Mutations in a nanobody against a bacterial head-tail adaptor protein

The starting design is a nanobody of 125 residues, modelled with all three CDR loops gathered around a short stretch of strand on its target, a bacterial head-tail adaptor protein. The structures and binding outcomes described here all come from computation, and none has been checked by experiment.

Target sequence: MALAAGTLRETVLIEQQQETRNALGETTVAWVPFATRRASVESISYQEQERRKQIGGTGTFVVRCRFVDGITGKMRVKWSSRSDRLLYIASVVERGHRDEHELTCDEKAT

Starting nanobody sequence: QVQLVESGGGSVQAGGSLRLSCAASGKIDDFDFMGWFRQAPGKEREGVAALNVILGSTYYADSVKGRFTVSLDNAKNTVYLQMNSLKPEDTALYYCAAVARYVYDPLSPSLMDYWGQGTQVTVSA

Folding the sequences together gives this model.
Amino acid sequence: MALAAGTLRETVLIEQQQETRNALGETTVAWVPFATRRASVESISYQEQERRKQIGGTGTFVVRCRFVDGITGKMRVKWSSRSDRLLYIASVVERGHRDEHELTCDEKAT
Amino acid sequence: QVQLVESGGGSVQAGGSLRLSCAASGKIDDFDFMGWFRQAPGKEREGVAALNVILGSTYYADSVKGRFTVSLDNAKNTVYLQMNSLKPEDTALYYCAAVARYVYDPLSPSLMDYWGQGTQVTVSA
Repeated sequence: MALAAGTLRETVLIEQQQETRNALGETTVAWVPFATRRASVESISYQEQERRKQIGGTGTFVVRCRFVDGITGKMRVKWSSRSDRLLYIASVVERGHRDEHELTCDEKAT
Repeated sequence: QVQLVESGGGSVQAGGSLRLSCAASGKIDDFDFMGWFRQAPGKEREGVAALNVILGSTYYADSVKGRFTVSLDNAKNTVYLQMNSLKPEDTALYYCAAVARYVYDPLSPSLMDYWGQGTQVTVSA
């Protein structure tokens, strides 16, 4: 298994929610860019999904990228190199000291 | 702890060319944007050219469009500024800068987090 060579082949846009209030005082939410990254995106098998107890959507993905300061589980990954598919972050794990993130994500059905 | 080191500055006559280089000590794809900024004596620092190092999109100040080209060499972890058709008004201290988040205006100096020490470019009439 090559650790870094060719593994970060995908392009992703990490998006965060931004709340605003409209003229009626209602809170509205828009997705705005947070960071762009090269990433690996791998689907998780059905058995692994059951082990991690991932629920909802059409599948579960692991996204790996270089460190992104301030990333949270309330964000989503737009898979720009694959038809802008949307992967919603369920967990964020930092690997090493400010080296990498491992994001467990769910893709929701349309 | 990222360091940006510029090189390639110098003196040239009007109409000449120079190529600036900016080497990053860390991985260049840890940033969203990298770019070139300049400050002439008595003037505010201004954006010259920038690129999204992941997406490849480029941004230029109007004053340099068609004359300057920003480019990236991922293998060398280096961003370049090719400056052609240089004018005396291009004389300035040129800085490399970067930011590790998405910004709406990558030519805005106030939005950059990391700065090099600068390299002098002097264009004589």

Residues are numbered sequentially along each chain, without an antibody numbering scheme. The target presents the strand from Pro33 to Arg38, with Arg66 nearby. In the nanobody's CDR1, Asp30 forms a salt bridge with target Arg66 and a backbone hydrogen bond to target Arg37. Its neighbour Asp32 lies against target Ala35 and Thr36, hydrogen bonds to the side chain and backbone of that threonine, and pairs with the charge of Arg37.

In CDR2, Asn52 hydrogen bonds to target Thr36, Leu55 leans on the same residue, and Ile54 stretches across Thr36, Arg37 and Arg38. In CDR3, Tyr102 covers target Pro33, Phe34 and Thr36, and its main chain hydrogen bonds to that of Phe34. Each mutant is compared with the parent, meaning the best design up to that point. Mutations are always in the nanobody.

The first mutant has threonine in place of Asp32 and is predicted to weaken binding severely. The model can no longer settle on where the nanobody sits, so there are no new contacts to inspect. Threonine can form hydrogen bonds, but it has no negative charge to offer target Arg37 and cannot reproduce the way a carboxylate meets Thr36. Since this is the only mutation, Asp32 appears to be an anchor for the whole interface.

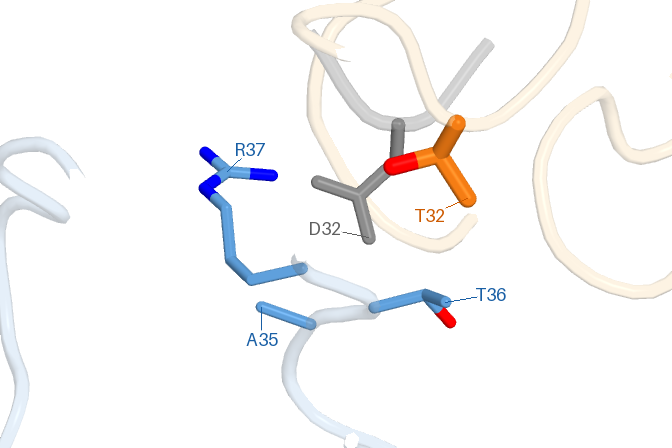
Threonine in place of Asp32 near target Ala35, Thr36 and Arg37, with the old side chain gray, the new one orange and the target's residues blue. In every panel, a dashed line is a polar contact in that particular model; the text follows the consensus of the predictions, so the two can differ.

Serine in place of Asp32, together with threonine in place of Asn52, is also predicted to weaken binding greatly. Again no reliable docking emerges. Both original residues hydrogen bond to target Thr36, and serine gives up the charge that pairs with Arg37. That loss could be enough by itself, so the mutant says little about position 52.

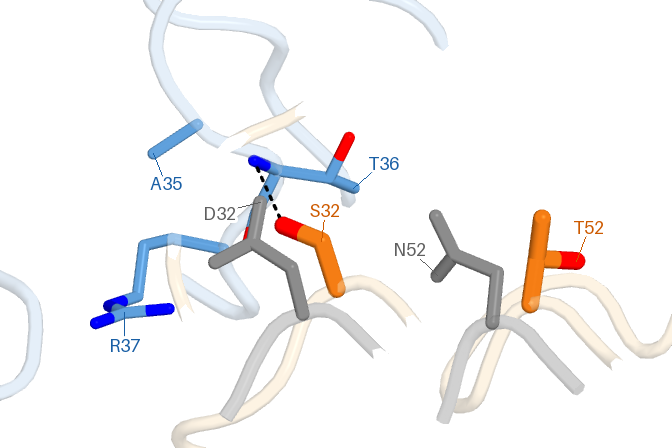
Serine in place of Asp32 and threonine in place of Asn52, with target Ala35, Thr36 and Arg37.

Arginine in place of Lys27 is predicted to strengthen binding. The lysine in CDR1 only grazes target Arg66, whereas the arginine rests against it. This brings two positive charges close together, which would ordinarily be unfavorable. Flat guanidinium groups can stack, however, and the nanobody's Asp30 may offset some of the repulsion, so the added contact plausibly outweighs its cost. This mutant becomes the parent.

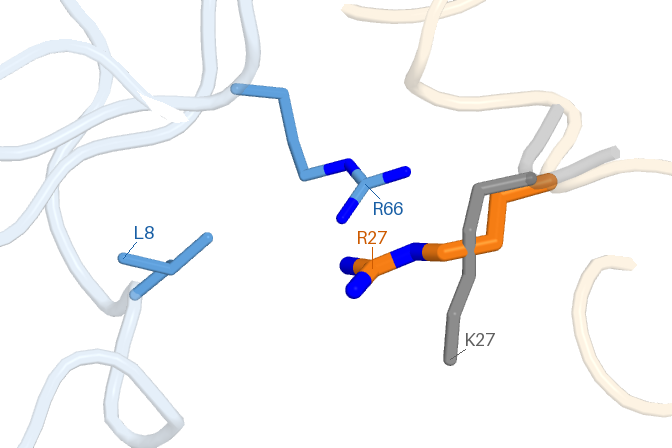
Arginine in place of Lys27, with target Leu8 and Arg66.

The next mutant combines glutamate in place of Asp32, valine in place of Ile54, serine in place of Ala100 and tryptophan in place of Tyr102, and it is predicted to weaken binding. Glutamate keeps the hydrogen bonds to target Thr36 and the salt bridge to Arg37, which supports the idea that a carboxylate holds the pose. The shorter valine no longer reaches target Arg38. Tryptophan keeps Pro33 and the main-chain bond to Phe34 but loses tyrosine's packing with Phe34 and Thr36, and the nanobody's Asn52 loses its hydrogen bond.

There are gains as well: Ser100 makes a backbone hydrogen bond to target Arg37, Asp29 pairs with target Arg66, and Arg101 meets target Phe34. They apparently fail to make up the losses, though no one mutation can be blamed.

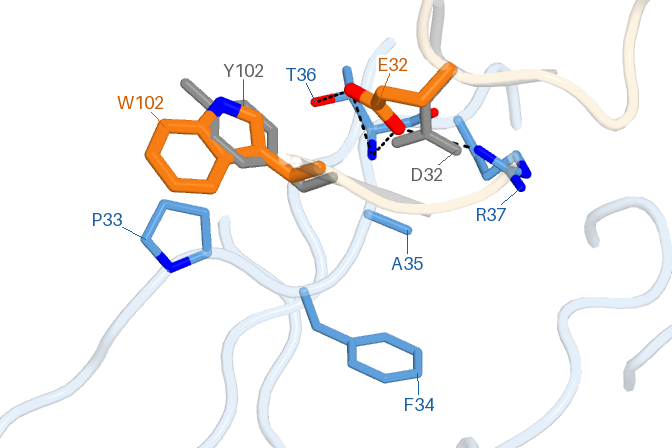
Glutamate in place of Asp32 and tryptophan in place of Tyr102, along target Pro33 to Arg37.

With histidine in place of Asn52 and phenylalanine in place of Tyr102, the mutant is predicted to strengthen binding. Histidine lays its ring against target Thr36, where asparagine made a hydrogen bond. Phenylalanine no longer touches Thr36 but keeps its hold on Pro33 and Phe34, including the main-chain bond. Elsewhere in the nanobody, Ala100 gains a backbone hydrogen bond to target Arg37, and Asp32 loses its bond to the Thr36 side chain while keeping the one to the backbone. Covering this threonine may therefore serve at least as well as bonding to its hydroxyl. Both mutations pass into the new parent.

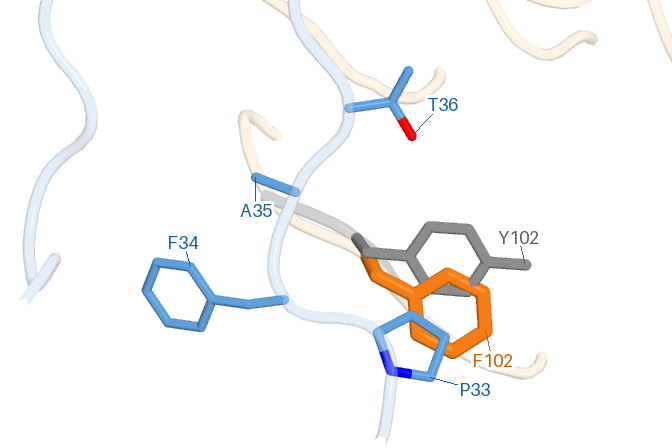
Phenylalanine in place of Tyr102, beside target Pro33, Phe34, Ala35 and Thr36.

Glutamate in place of Asp30 and aspartate in place of Phe102 together are predicted to weaken binding sharply. Glu30 keeps the backbone bond to target Arg37, but despite its charge it loses both the salt bridge and the packing with Arg66. Asp102 retains Pro33 and the main-chain bond, yet no longer lies against target Phe34, and it brings a charge to a nonpolar patch. Either end of the interface could account for the decline.

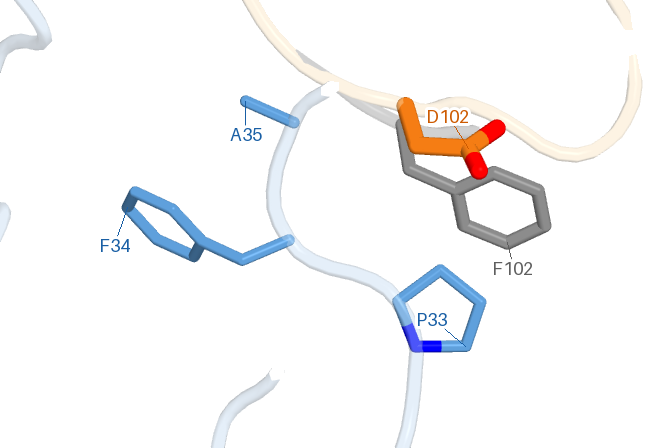
Aspartate in place of Phe102, near target Pro33, Phe34 and Ala35.

Aspartate in place of Ser57 is predicted to leave binding about the same. Neither side chain at this CDR2 position makes lasting contact with the target, so the extra negative charge seems too remote to profit from the target's arginines. The parent is retained.

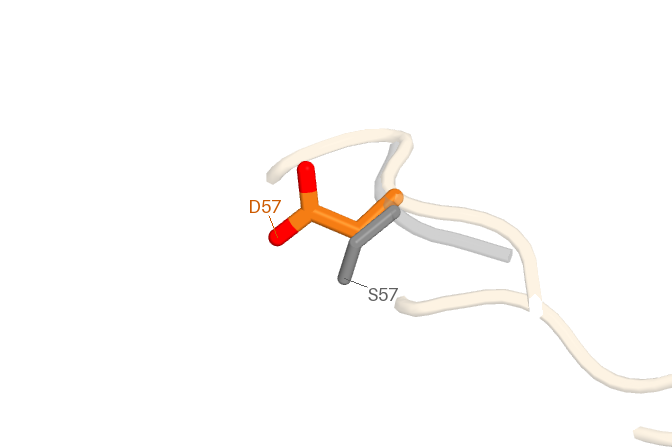
Aspartate in place of Ser57, with no target residue close enough to be drawn.

A mutant with glutamine in place of Asp30 and isoleucine in place of Ala100 is predicted to weaken binding. Both positions keep their backbone hydrogen bonds to target Arg37, and the nanobody's Arg101 moves against target Phe34. The visible loss is at target Arg66, which the neutral glutamine neither pairs with nor touches. That is a tempting explanation, but this mutant cannot separate it from the effect of the isoleucine.

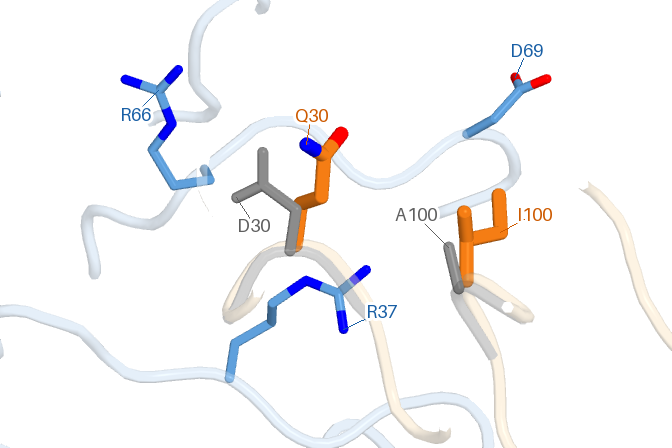
Glutamine in place of Asp30 and isoleucine in place of Ala100, with target Arg37, Arg66 and Asp69.

Tyrosine in place of Phe102 restores the original residue and is predicted to make little difference to binding. Both rings lie on target Pro33 and Phe34 with the same main-chain bond, and the hydroxyl adds no contact. This suggests that the earlier gain from mutating positions 52 and 102 together comes mainly from His52. The parent keeps phenylalanine.

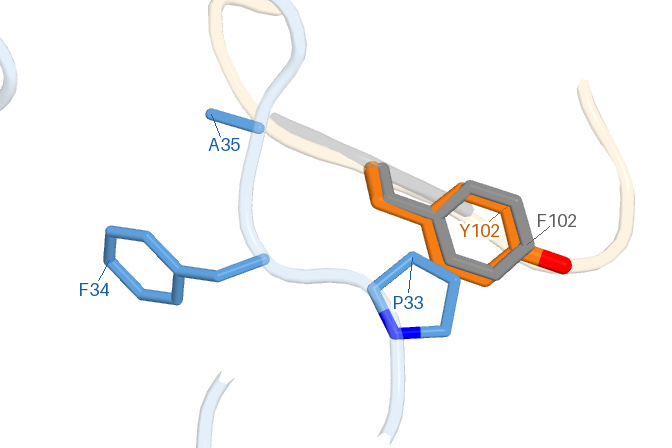
Tyrosine in place of Phe102, with target Pro33, Phe34 and Ala35.

Putting asparagine in place of Asp30 leaves predicted binding essentially unchanged. The backbone bond to target Arg37 survives, while the salt bridge and packing with Arg66 disappear. The nanobody's adjacent Asp29 now pairs with Arg66 instead, which probably compensates. The charge at position 30 thus looks replaceable when a neighbour takes over its role. Asp30 stays in the parent.

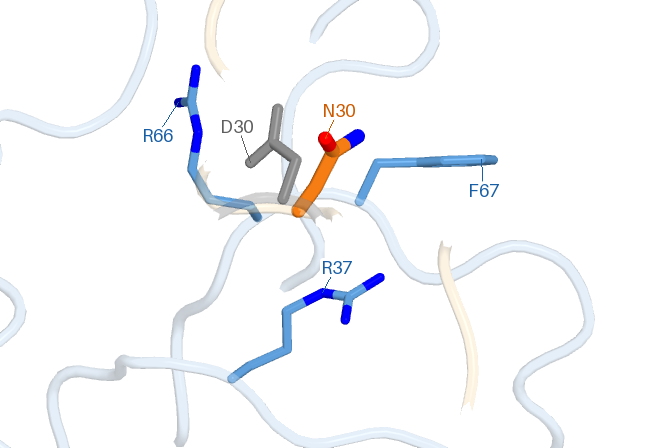
Asparagine in place of Asp30, with target Arg37, Arg66 and Phe67.

Glutamate in place of Asp30, serine in place of Asp32, tyrosine in place of Ile54 and threonine in place of Arg101 are jointly predicted to weaken binding by a wide margin. The complex has no dependable geometry. In the parent, the aspartates pair with the target's arginines, Ile54 spans target Thr36 to Arg38, and Arg101 only brushes Phe34 and Ala35. Removing the carboxylate at position 32 is again the leading suspect, and the other mutations cannot be judged separately.

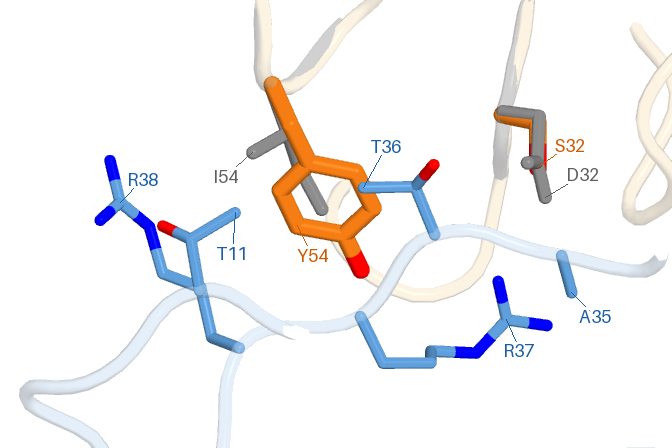
Tyrosine in place of Ile54 and serine in place of Asp32, laid onto the parent's pose, with target Thr11 and Ala35 to Arg38.

Isoleucine in place of Ala100, this time alone, is predicted to weaken binding. The backbone bond to target Arg37 remains, and the nanobody even gains contacts, from Arg27 to target Ala5 and from Arg101 to target Phe34. The contacts do not explain the result. One possibility is that a side chain branching so close to the backbone sits awkwardly at the base of CDR3. The isoleucine may also account for the decline seen when it accompanies Gln30.

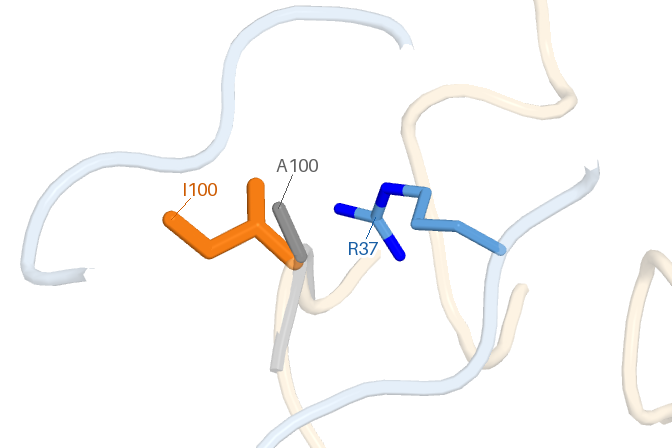
Isoleucine in place of Ala100, beside target Arg37.

Pairing serine in place of Asp32 with tyrosine in place of His52 is predicted to weaken binding drastically. The model finds no convincing placement for the nanobody. Tyrosine might crowd target Thr36, where histidine fits, but the loss of Asp32's salt bridge to Arg37 and its bond to the Thr36 backbone is a sufficient explanation.

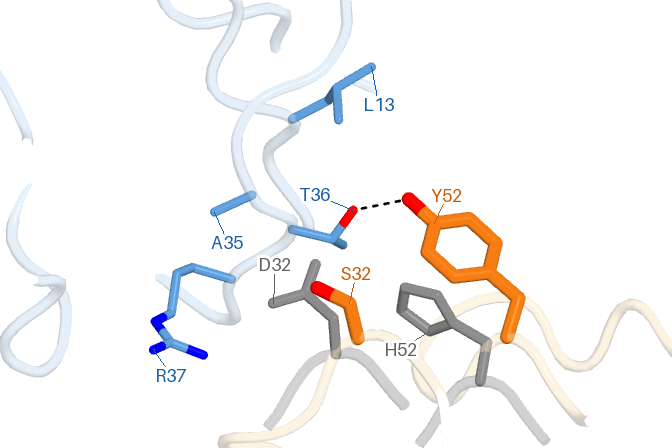
Serine in place of Asp32 and tyrosine in place of His52, with target Leu13, Ala35, Thr36 and Arg37.

A CDR3 mutant with arginine in place of Ala100, leucine in place of Arg101, tryptophan in place of Tyr104 and glutamate in place of Asp105 is predicted to strengthen binding. Leu101 nestles against target Phe34, which the arginine there scarcely reached. Trp104 meets target Pro33, where tyrosine had no consistent contact. Arg100 preserves the backbone bond to target Arg37, so a large side chain can be accommodated there, and position 105 stays clear of the target. Fuller nonpolar coverage of Pro33 and Phe34 is the likely benefit, although no mutation is tested alone. All four are carried into the parent.

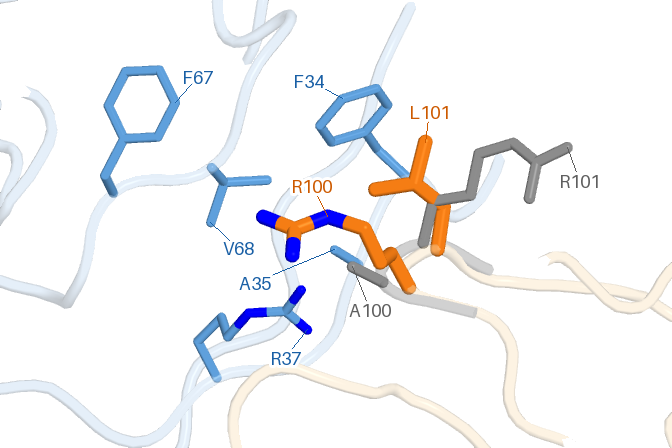
Leucine in place of Arg101 and arginine in place of Ala100, with target Phe34, Ala35, Arg37, Phe67 and Val68.

Methionine in place of Leu55 with aspartate in place of Ser57 is predicted to have no appreciable effect on binding. Methionine leans on target Thr36 much as leucine does, and position 57 remains out of contact. Either nonpolar side chain seems adequate at position 55, and the parent stands.

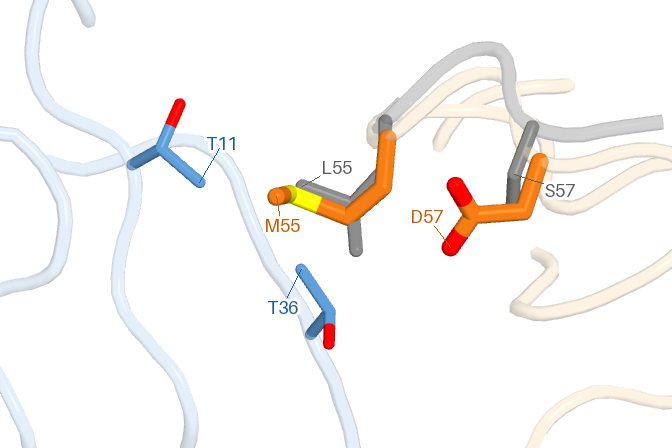
Methionine in place of Leu55 and aspartate in place of Ser57, with target Thr11 and Thr36.

Glutamine in place of Phe31 and asparagine in place of Phe102 are predicted to weaken binding substantially. The mutated positions keep their contacts: residue 31 still skims target Arg37, and Asn102 still meets Pro33 and Phe34 with the main-chain bond intact. The losses fall elsewhere, as the nanobody's Asp30 lets go of target Arg66 and Trp104 leaves target Pro33. Phe31 may support the shape of CDR1, and a small amide is probably a poor substitute for the ring at 102, but the two effects cannot be separated.

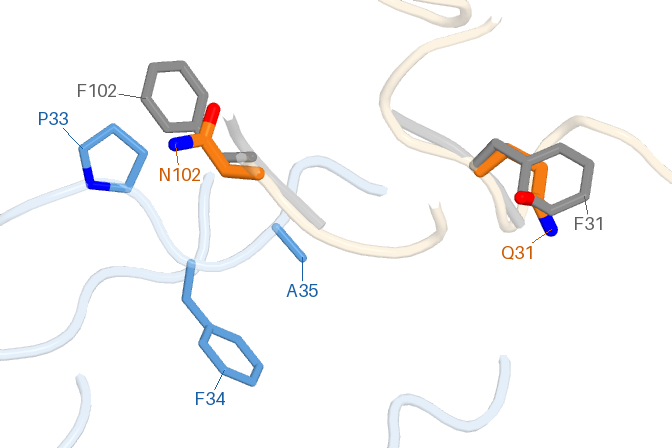
Asparagine in place of Phe102 and glutamine in place of Phe31, with target Pro33, Phe34 and Ala35.

Another mutant carries glutamate in place of Asp30, aspartate in place of Phe31, tyrosine in place of His52 and tyrosine in place of Phe102, and it is predicted to weaken binding severely. Its position on the target is unresolved even though Asp32 is present, so that anchor is not sufficient. Tyr102 is tolerated in an earlier parent, which directs suspicion to the other mutations. They could disturb the pairing with target Arg66, the shape of CDR1 or the fit around target Thr36.

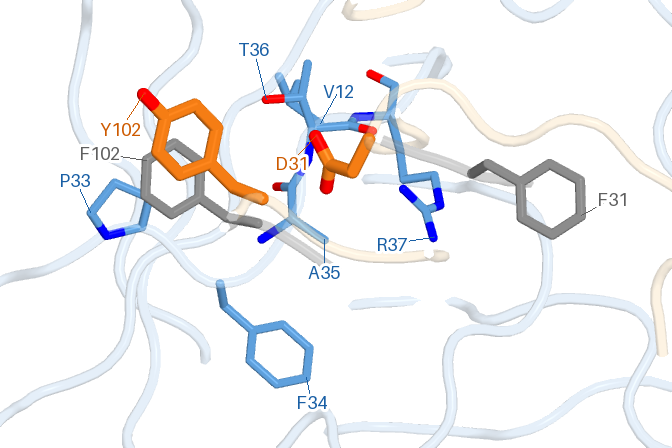
Tyrosine in place of Phe102 and aspartate in place of Phe31, laid onto the parent's pose, with target Val12 and Pro33 to Arg37.

Aspartate in place of Ser57, now alone on the parent with the altered CDR3, again leaves predicted binding much as it is. The position still has no stable contact with the target, and serine is kept.

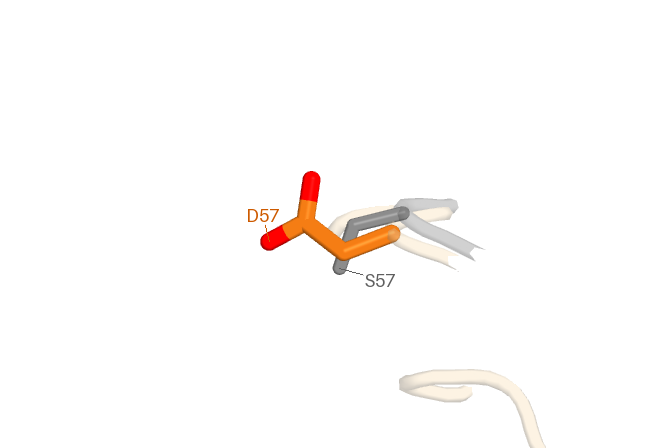
Aspartate in place of Ser57, with no target residue near enough to appear.

Methionine in place of Leu101 is predicted to weaken binding greatly. Both residues lie against target Phe34, so the contacts offer no explanation for so large an effect. Leucine's compact shape may suit this version of the loop better than a long, flexible side chain, but that is conjecture. The mutation is not carried forward.

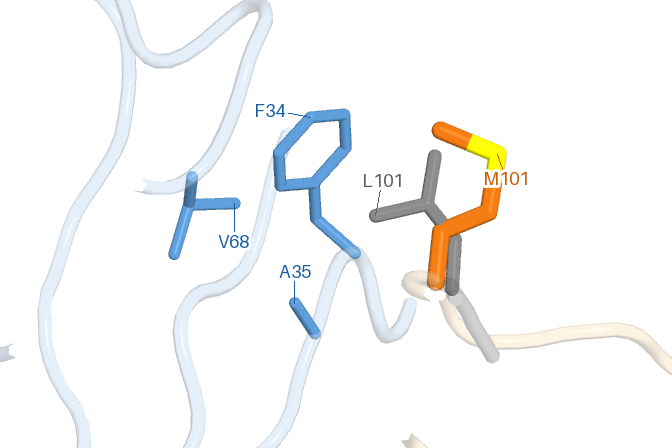
Methionine in place of Leu101, with target Phe34, Ala35 and Val68.

The best design overall is the parent that carries Arg27, His52, Arg100, Leu101, Phe102, Trp104 and Glu105. It is predicted to bind far more strongly than the starting design, and its interface is modelled with confidence.

Final nanobody sequence: QVQLVESGGGSVQAGGSLRLSCAASGRIDDFDFMGWFRQAPGKEREGVAALHVILGSTYYADSVKGRFTVSLDNAKNTVYLQMNSLKPEDTALYYCAAVRLFVWEPLSPSLMDYWGQGTQVTVSA

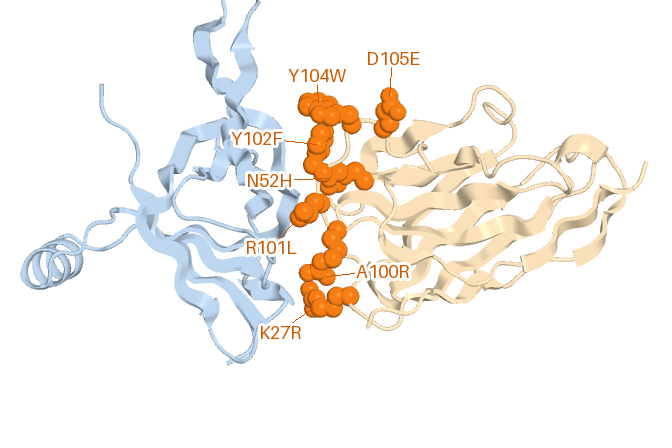
The whole final complex, with the target pale blue, the nanobody pale orange and the side chains that differ from the start as orange spheres.

The predictions favor a binder that meets the target's arginines with acidic residues and covers the neighbouring strand with nonpolar and aromatic ones. The clearest requirement is a carboxylate at nanobody position 32, preferably aspartate, to engage target Arg37 and the Thr36 backbone. Target Arg66 is well served by Arg27 alongside it and an acidic partner, either Asp30 or, as a stand-in, Asp29. Around target Thr36, the predictions favor histidine at 52 and leucine or methionine at 55, with Ile54 reaching on to Arg38. Over target Pro33 and Phe34, they favor phenylalanine or tyrosine at 102 and the combination of Leu101 and Trp104. The backbone bonds from positions 30 and 100 to target Arg37, and from 102 to target Phe34, belong to the best design but also persist in poorer ones.

The predictions argue most directly against threonine at nanobody position 32, isoleucine at 100 and methionine at 101. Serine at 32, glutamate at 30, tyrosine at 52, polar replacements for Phe31 and small polar residues at 102 also accompany large predicted losses, though only in combination with other mutations. Aspartate at position 57, which lies away from the target, makes no predicted difference.